# Shaping an antibody interface against HPr

The target is the bacterial phosphocarrier protein HPr.

Target sequence: MKKFEYVIKEPVGIHARPASLLVKEASKFKSNIIIFRDEENANVKRLMSLMALGIKCSETVKFEVEGEDEEIAAEQMEKFCQLNL

Starting antibody Fv, with heavy chain (HC) and light chain (LC) each numbered sequentially: VH: EVQLLESGGGLVQPGGSLRLSCAASGFTISSYFMAWVRQAPGKGLEWVSLLVPNRDIAYYADSVKGRFTISRDNSKNTLFLQMNRLRVEDTAVYFCVRYDVGSEDLSVLWGRGTLVTVSS VL: DIQMTQSPSTLSASVGDRVTMTCRASQTVSDFLAWYQQKPGKAPKLLIYQASDLQSGIPSRFSGSGSGTEFTLTISSLQPDDVATYYCQQYNPPSTFGLGTKVEIK

Predicted starting complex, target first:
Amino acid sequence: MKKFEYVIKEPVGIHARPASLLVKEASKFKSNIIIFRDEENANVKRLMSLMALGIKCSETVKFEVEGEDEEIAAEQMEKFCQLNL
Amino acid sequence: EVQLLESGGGLVQPGGSLRLSCAASGFTISSYFMAWVRQAPGKGLEWVSLLVPNRDIAYYADSVKGRFTISRDNSKNTLFLQMNRLRVEDTAVYFCVRYDVGSEDLSVLWGRGTLVTVSS
Amino acid sequence: DIQMTQSPSTLSASVGDRVTMTCRASQTVSDFLAWYQQKPGKAPKLLIYQASDLQSGIPSRFSGSGSGTEFTLTISSLQPDDVATYYCQQYNPPSTFGLGTKVEIK
């Protein structure tokens, strides 16, 4: 299992377009990818579940990545966050 | 029991206004995606608007943008659709819709609908 | 808004037939695609979400496939209870429905 944290810089948070791009990136990997907002969580591959978290700009989120490709998945997901969120 | 009950439909002239209500029971409306979907008599479904859980973020179909406003009153556990500058093509049954989003599944609850008729 | 084109508009088949209907998006919607069944005078019923995930309680003769811009709903063996109109919906807001495919028994 690989883990990382990220502080969201996207002004609208993780909704609609940012959320759909994050789902698309996560779907490239076979690993299970879960995002946490405090005590709540969502499967990053599920658009409506992700949007329901209501993640806002400036919030810190945690990712947990587990699977065969977890190392490359976590690396690429963190890079994606830095470039797009 | 979990239910949605729409009200406020009726006959209105073109250019008029109407406010639809959707009373929710058995759940807290602010915790769910809530939407309006309409269906003209004998026609298909048309998505109208969506309100995001716990936030003041709404989305609208191009056909209603600028004329319709979705909102909720958490103290009344009620969703609203304010419809302004109504047109004949807005004539439809309006459904209140709740999306129940789980980590591994999705379920959708529909109200029974309320009829809006826009006619001279 | 993303346009969803369903075909055919009407489908007529015999009980037991395998039937297939399609939904085409004007731009990619990834797999954020749902299928609904609606009978006259009733609210729609969710059959499939996320392009291929079968909703709980829906018969396994229903299946969905596709991603991006092309999607298919299949009924492996048409039953009388399946006479209805079927709608696809892309649900990344702002959402859009297709115009529907009406399924009839010959």

Every structure and binding outcome discussed here is a computed prediction, and none has been measured.

## CDR-H3 and CDR-L3

Step 1. What is your verdict on HC V101T?

Prediction: Neutral. In CDR-H3, valine rests against target M48 and S49. Threonine, similar in size and shape, keeps the M48 contact and trades packing on S49 for a backbone hydrogen bond to it. The exchange appears even, so the starting design remains the parent, the best design so far on which each substitution is made.

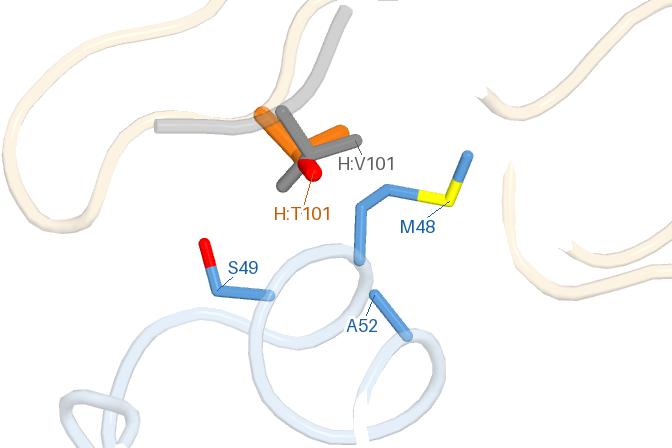
HC V101T, with the old side chain in gray, the new one in orange, and target M48, S49 and A52 in blue. Throughout, dashed lines are the polar contacts of just the one model drawn; the text follows the consensus of the predictions, so the two can differ.

Step 2. Is the HC E104Y variant a stronger or weaker binder than the parent?

Prediction: Neither, about on par. This CDR-H3 glutamate only grazes target N43 and R46, and tyrosine merely brushes those residues and N32. Elsewhere, HC Y59 gains hydrogen bonds to target H15 and the A16 backbone, and LC P93 meets A16, without evident benefit. We keep glutamate.

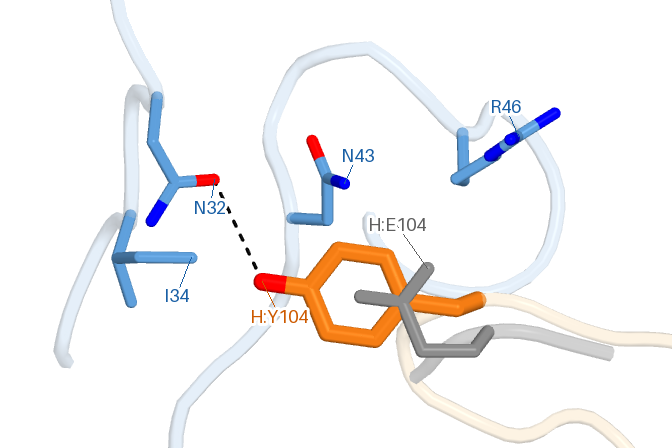
HC E104Y beside target N32, I34, N43 and R46.

Step 3. Would you call LC Y91D a help, a hindrance, or neither for binding?

Prediction: A hindrance. The CDR-L3 tyrosine lies against target L47 and M48, a hydrophobic surface that probably suits a ring better than a short, charged side chain. The variant cannot be placed reliably on the target, so we cannot say what aspartate touches. Tyrosine stays.

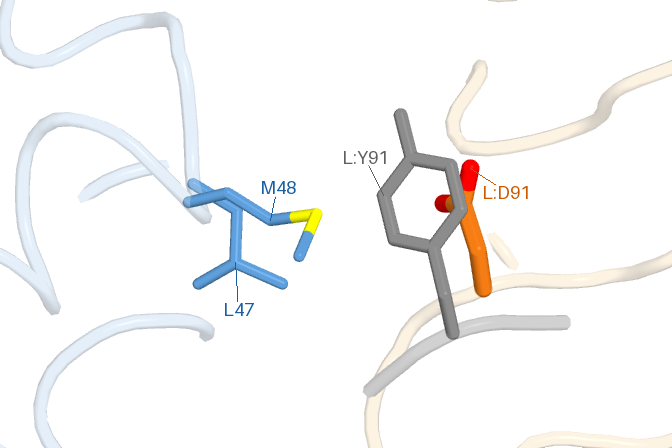
LC Y91D with target L47 and M48.

Step 4. Briefly, what does HC S103N do to binding?

Prediction: No real effect. This CDR-H3 serine skims target N43, R46 and S49, and asparagine finds no lasting partner. There seems to be little to lose here, and the parent is unchanged.

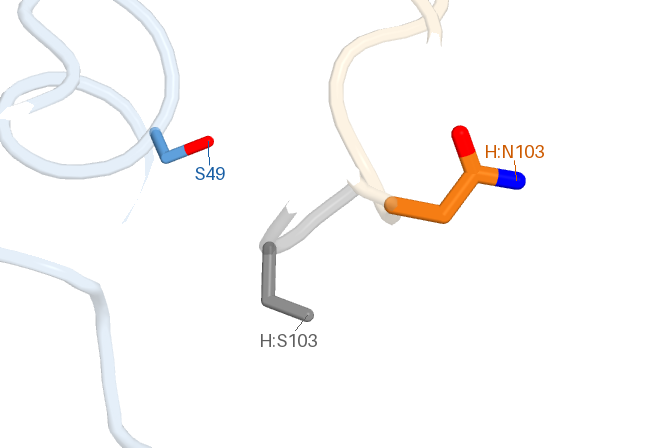
HC S103N with target S49.

## CDR-H1 and the helix opposite

Step 5. Does HC F33L weaken binding?

Prediction: No, it strengthens it greatly. In CDR-H1, phenylalanine presses on target M48, M51 and A52, while leucine touches M48 and A52. Around it, HC Y59 gains a hydrogen bond to the target A16 backbone, and LC P93 settles against A16. Meanwhile, HC I57 leaves target H15, and HC G102 loses its backbone hydrogen bond to target S49.

A smaller, still hydrophobic side chain may let the neighboring loops seat better, although the contacts alone do not explain so large a gain. HC L33 joins the parent.

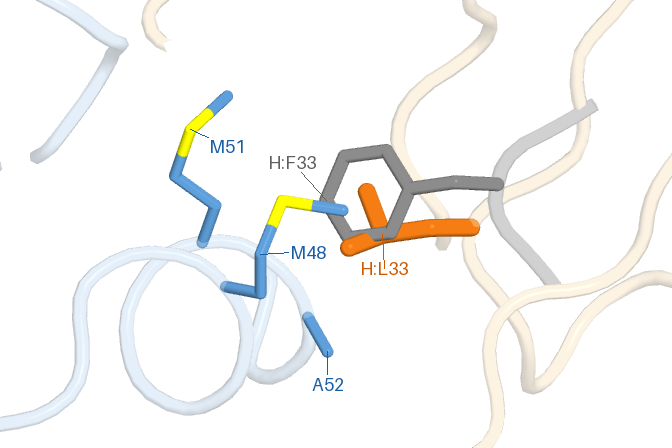
HC F33L facing target M48, M51 and A52.

Step 6. Your verdict on HC L33I?

Prediction: Neutral. Isoleucine keeps leucine's contacts with target M48 and A52 and adds M51, while LC N92 gains a hydrogen bond to target S20. Either branching pattern seems to fit, which suggests that a medium aliphatic side chain is what matters. We continue with leucine.

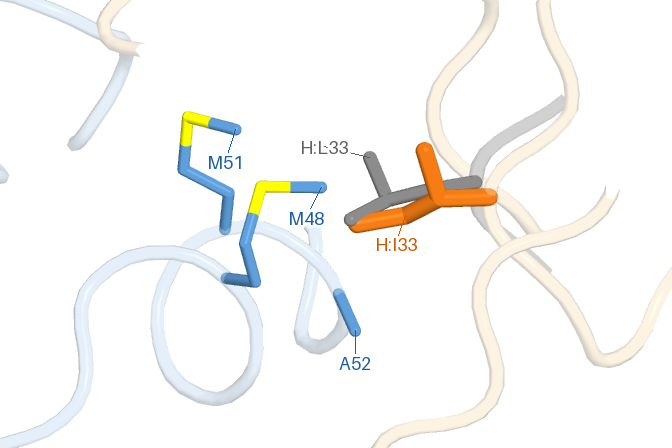
HC L33I facing target M48, M51 and A52.

## The light-chain loops

Step 7. Does LC D53N make a stronger or weaker binder than the parent?

Prediction: Weaker. This CDR-L2 aspartate forms a salt bridge with target R46, whereas asparagine holds no consistent contact. Their shapes are much alike, so the missing charge is the likely cause.

There are distant changes too. HC R55 moves its hydrogen bond from the backbone of target V12 to that of G54 and approaches the positive charges of target R37 and K56, while LC P93 loses target A16. Aspartate stays.

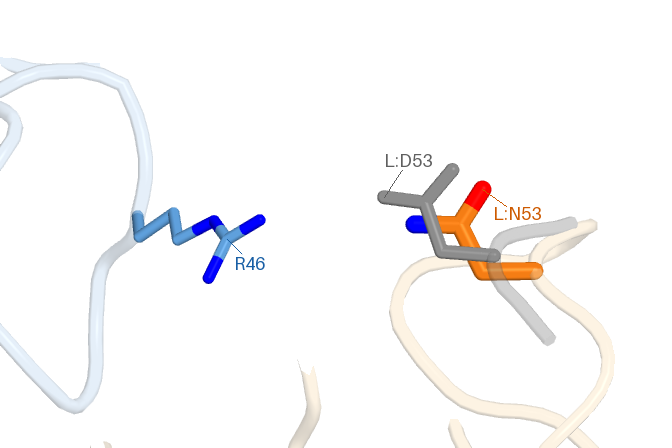
LC D53N with target R46.

Step 8. Is LC N92R a help, a hindrance, or neither?

Prediction: Neither, really. The CDR-L3 asparagine leans on target L47. Arginine preserves that contact and also reaches target S20, so a long side chain appears tolerated but unrewarded. The parent stands.

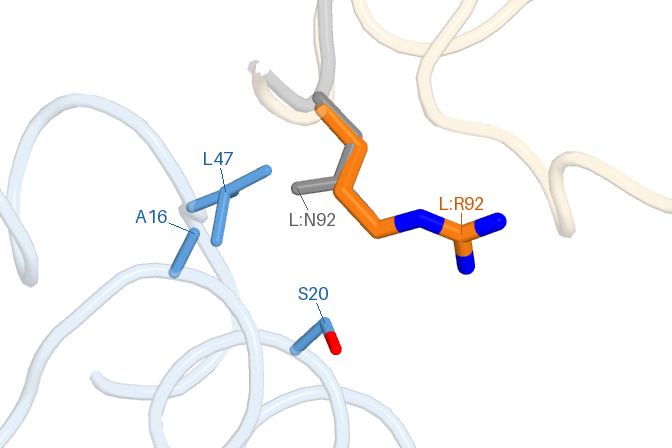
LC N92R near target A16, S20 and L47.

Step 9. In short, how does LC N92D affect binding?

Prediction: It impairs it. Aspartate makes a hydrogen bond to target S20 but gives up asparagine's packing against L47, and HC Y59 loses touch with target M51. Asparagine and arginine both cover L47, so that cover may be worth more than the new bond. We keep asparagine.

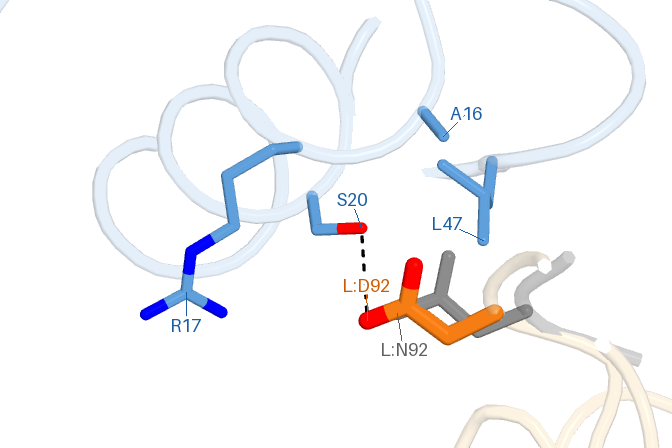
LC N92D near target A16, R17, S20 and L47.

## CDR-H3 and CDR-H2

Step 10. Does HC Y99M weaken binding?

Prediction: Yes, it does. Both tyrosine and methionine at this CDR-H3 position touch target M48, and the variant even restores the backbone hydrogen bond from HC G102 to target S49. The contacts therefore leave the loss unexplained. Perhaps a broad, rigid ring supports M48 better than a flexible chain does. Tyrosine is retained.

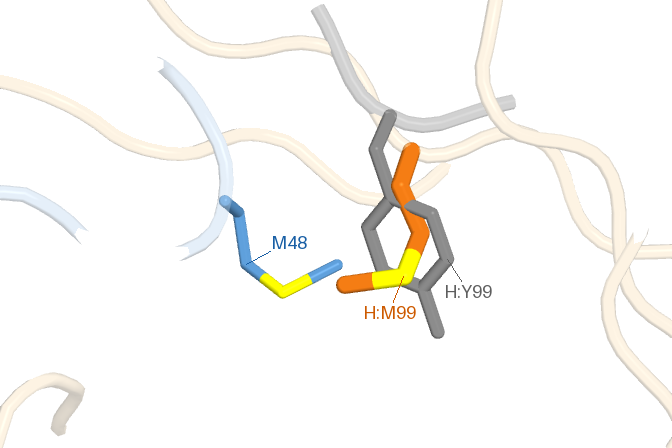
HC Y99M against target M48.

Step 11. What is the verdict on HC P53M?

Prediction: Neutral. The CDR-H2 proline sits against target A52, while methionine makes no stable contact. HC R55 shifts as in step 7, and both HC Y59's hydrogen bond and LC P93's packing at target A16 disappear. We keep proline.

Notice that the HC R55 and LC P93 changes come with no net predicted cost here, which supports blaming the lost salt bridge in step 7.

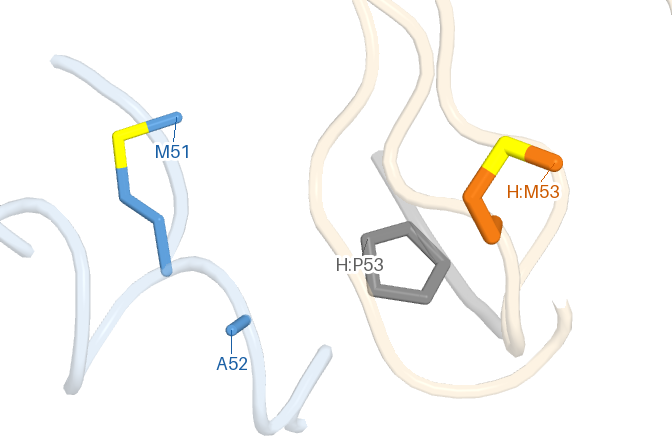
HC P53M beside target M51 and A52.

Step 12. Is the HC V101L variant a stronger or weaker binder than the parent?

Prediction: Much weaker. Leucine meets target M48 and S49 just as valine does. HC I57 regains target H15 and LC P93 loses target A16, which hardly accounts for such a drop. Possibly this part of CDR-H3 has room for a compact, beta-branched residue, and the longer leucine crowds it. The substitution is discarded.

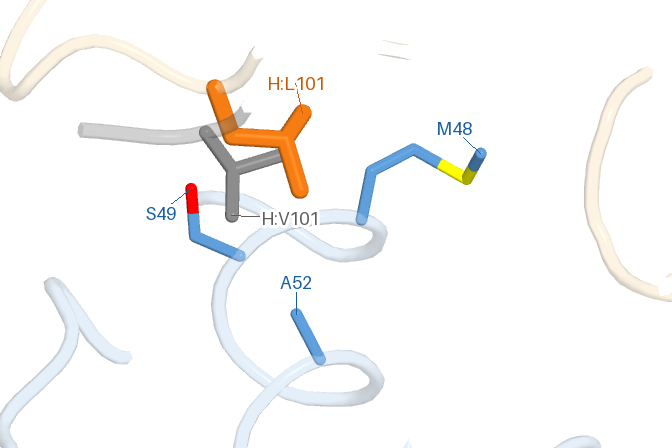
HC V101L with target M48, S49 and A52.

Step 13. On the present parent, would you call HC V101T a help, a hindrance, or neither?

Prediction: A help. Like valine, threonine nestles against target M48 and S49, so no new contact explains the gain. Its hydroxyl may suit the polar S49 while preserving valine's shape.

Recall that this substitution is neutral in step 1. The two parents differ only by HC F33L, which suggests that position 101 depends on position 33, a fellow partner of target M48. HC T101 is carried forward.

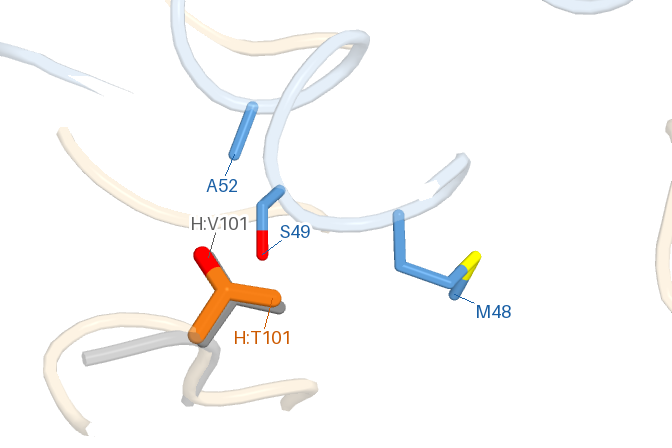
HC V101T with target M48, S49 and A52.

Step 14. Briefly, what does HC R55L do to binding?

Prediction: It improves it. In CDR-H2, arginine hydrogen-bonds to the backbones of target V12 and I55 and lies along V12, G54 and K56. Leucine gives up those bonds and fits against target H15, G54, I55 and K56. Nonpolar packing plausibly suits these loops better than a positive charge next to the target's own K56. HC L55 enters the parent.

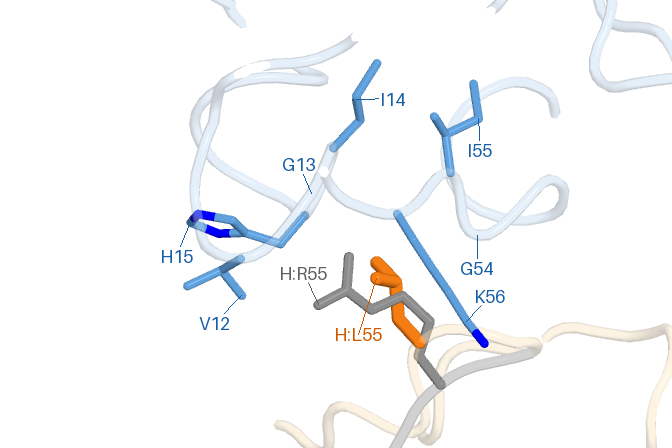
HC R55L among target V12 to H15 and G54 to K56.

Step 15. Does HC Y99T weaken binding?

Prediction: Yes, severely. Threonine still touches target M48, as tyrosine does, but the antibody shifts on the target. HC L55 loses target G54, HC I57 loses target V12, and HC Y59 loses its hydrogen bond to the target A16 backbone. Together with step 10, this suggests that the ring helps set the orientation of the whole interface. Tyrosine stays.

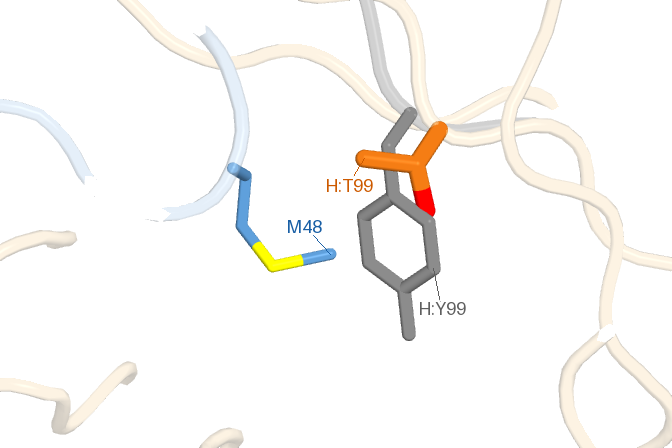
HC Y99T against target M48.

Step 16. Your verdict on HC L55M?

Prediction: Neutral. Methionine keeps leucine's contacts with target H15 and G54 and exchanges I55 and K56 for V12, G13 and I14. HC N54 adds a backbone hydrogen bond to target K56. Either uncharged, hydrophobic side chain seems to serve, and leucine remains.

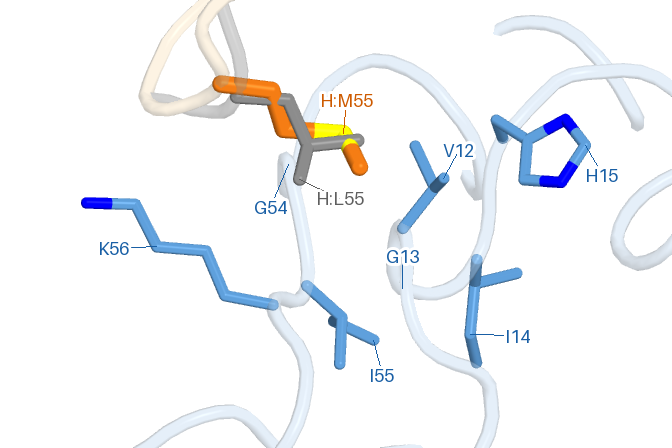
HC L55M among target V12 to H15 and G54 to K56.

## The whole interface

The best design carries HC F33L, HC R55L and HC V101T. It is predicted to bind far better than the starting antibody, with a confidently modelled interface.

Final sequence: VH: EVQLLESGGGLVQPGGSLRLSCAASGFTISSYLMAWVRQAPGKGLEWVSLLVPNLDIAYYADSVKGRFTISRDNSKNTLFLQMNRLRVEDTAVYFCVRYDTGSEDLSVLWGRGTLVTVSS VL: DIQMTQSPSTLSASVGDRVTMTCRASQTVSDFLAWYQQKPGKAPKLLIYQASDLQSGIPSRFSGSGSGTEFTLTISSLQPDDVATYYCQQYNPPSTFGLGTKVEIK

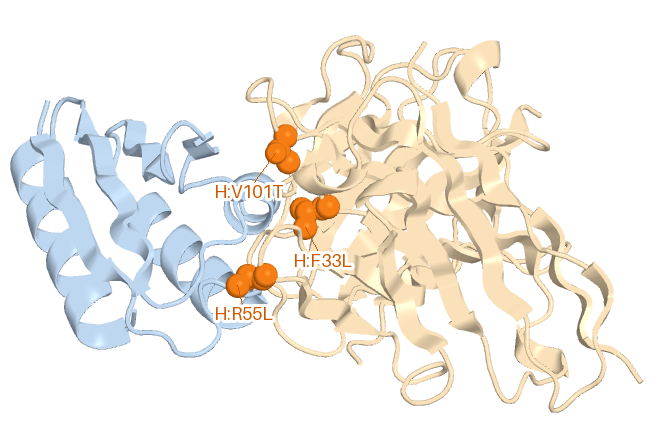
The final complex, with the target in pale blue, the binder in pale orange, and side chains that differ from the start as orange spheres.

So what does HPr want from a binder? The predictions favor well-sized hydrophobic cover over target L47, M48, M51 and A52. That means leucine or isoleucine at HC 33, tyrosines at HC 99 and LC 91, and a compact residue at HC 101, preferably threonine once HC L33 is present.

Around that core, they favor leucine or methionine at HC 55, a negative charge at LC 53 opposite target R46, and a residue at LC 92 that stays against target L47. HC 53, 103 and 104 appear indifferent to the substitutions tried.

They argue against replacing either core tyrosine with a smaller residue, lengthening HC 101 to leucine, neutralizing LC 53, or placing aspartate beside target L47.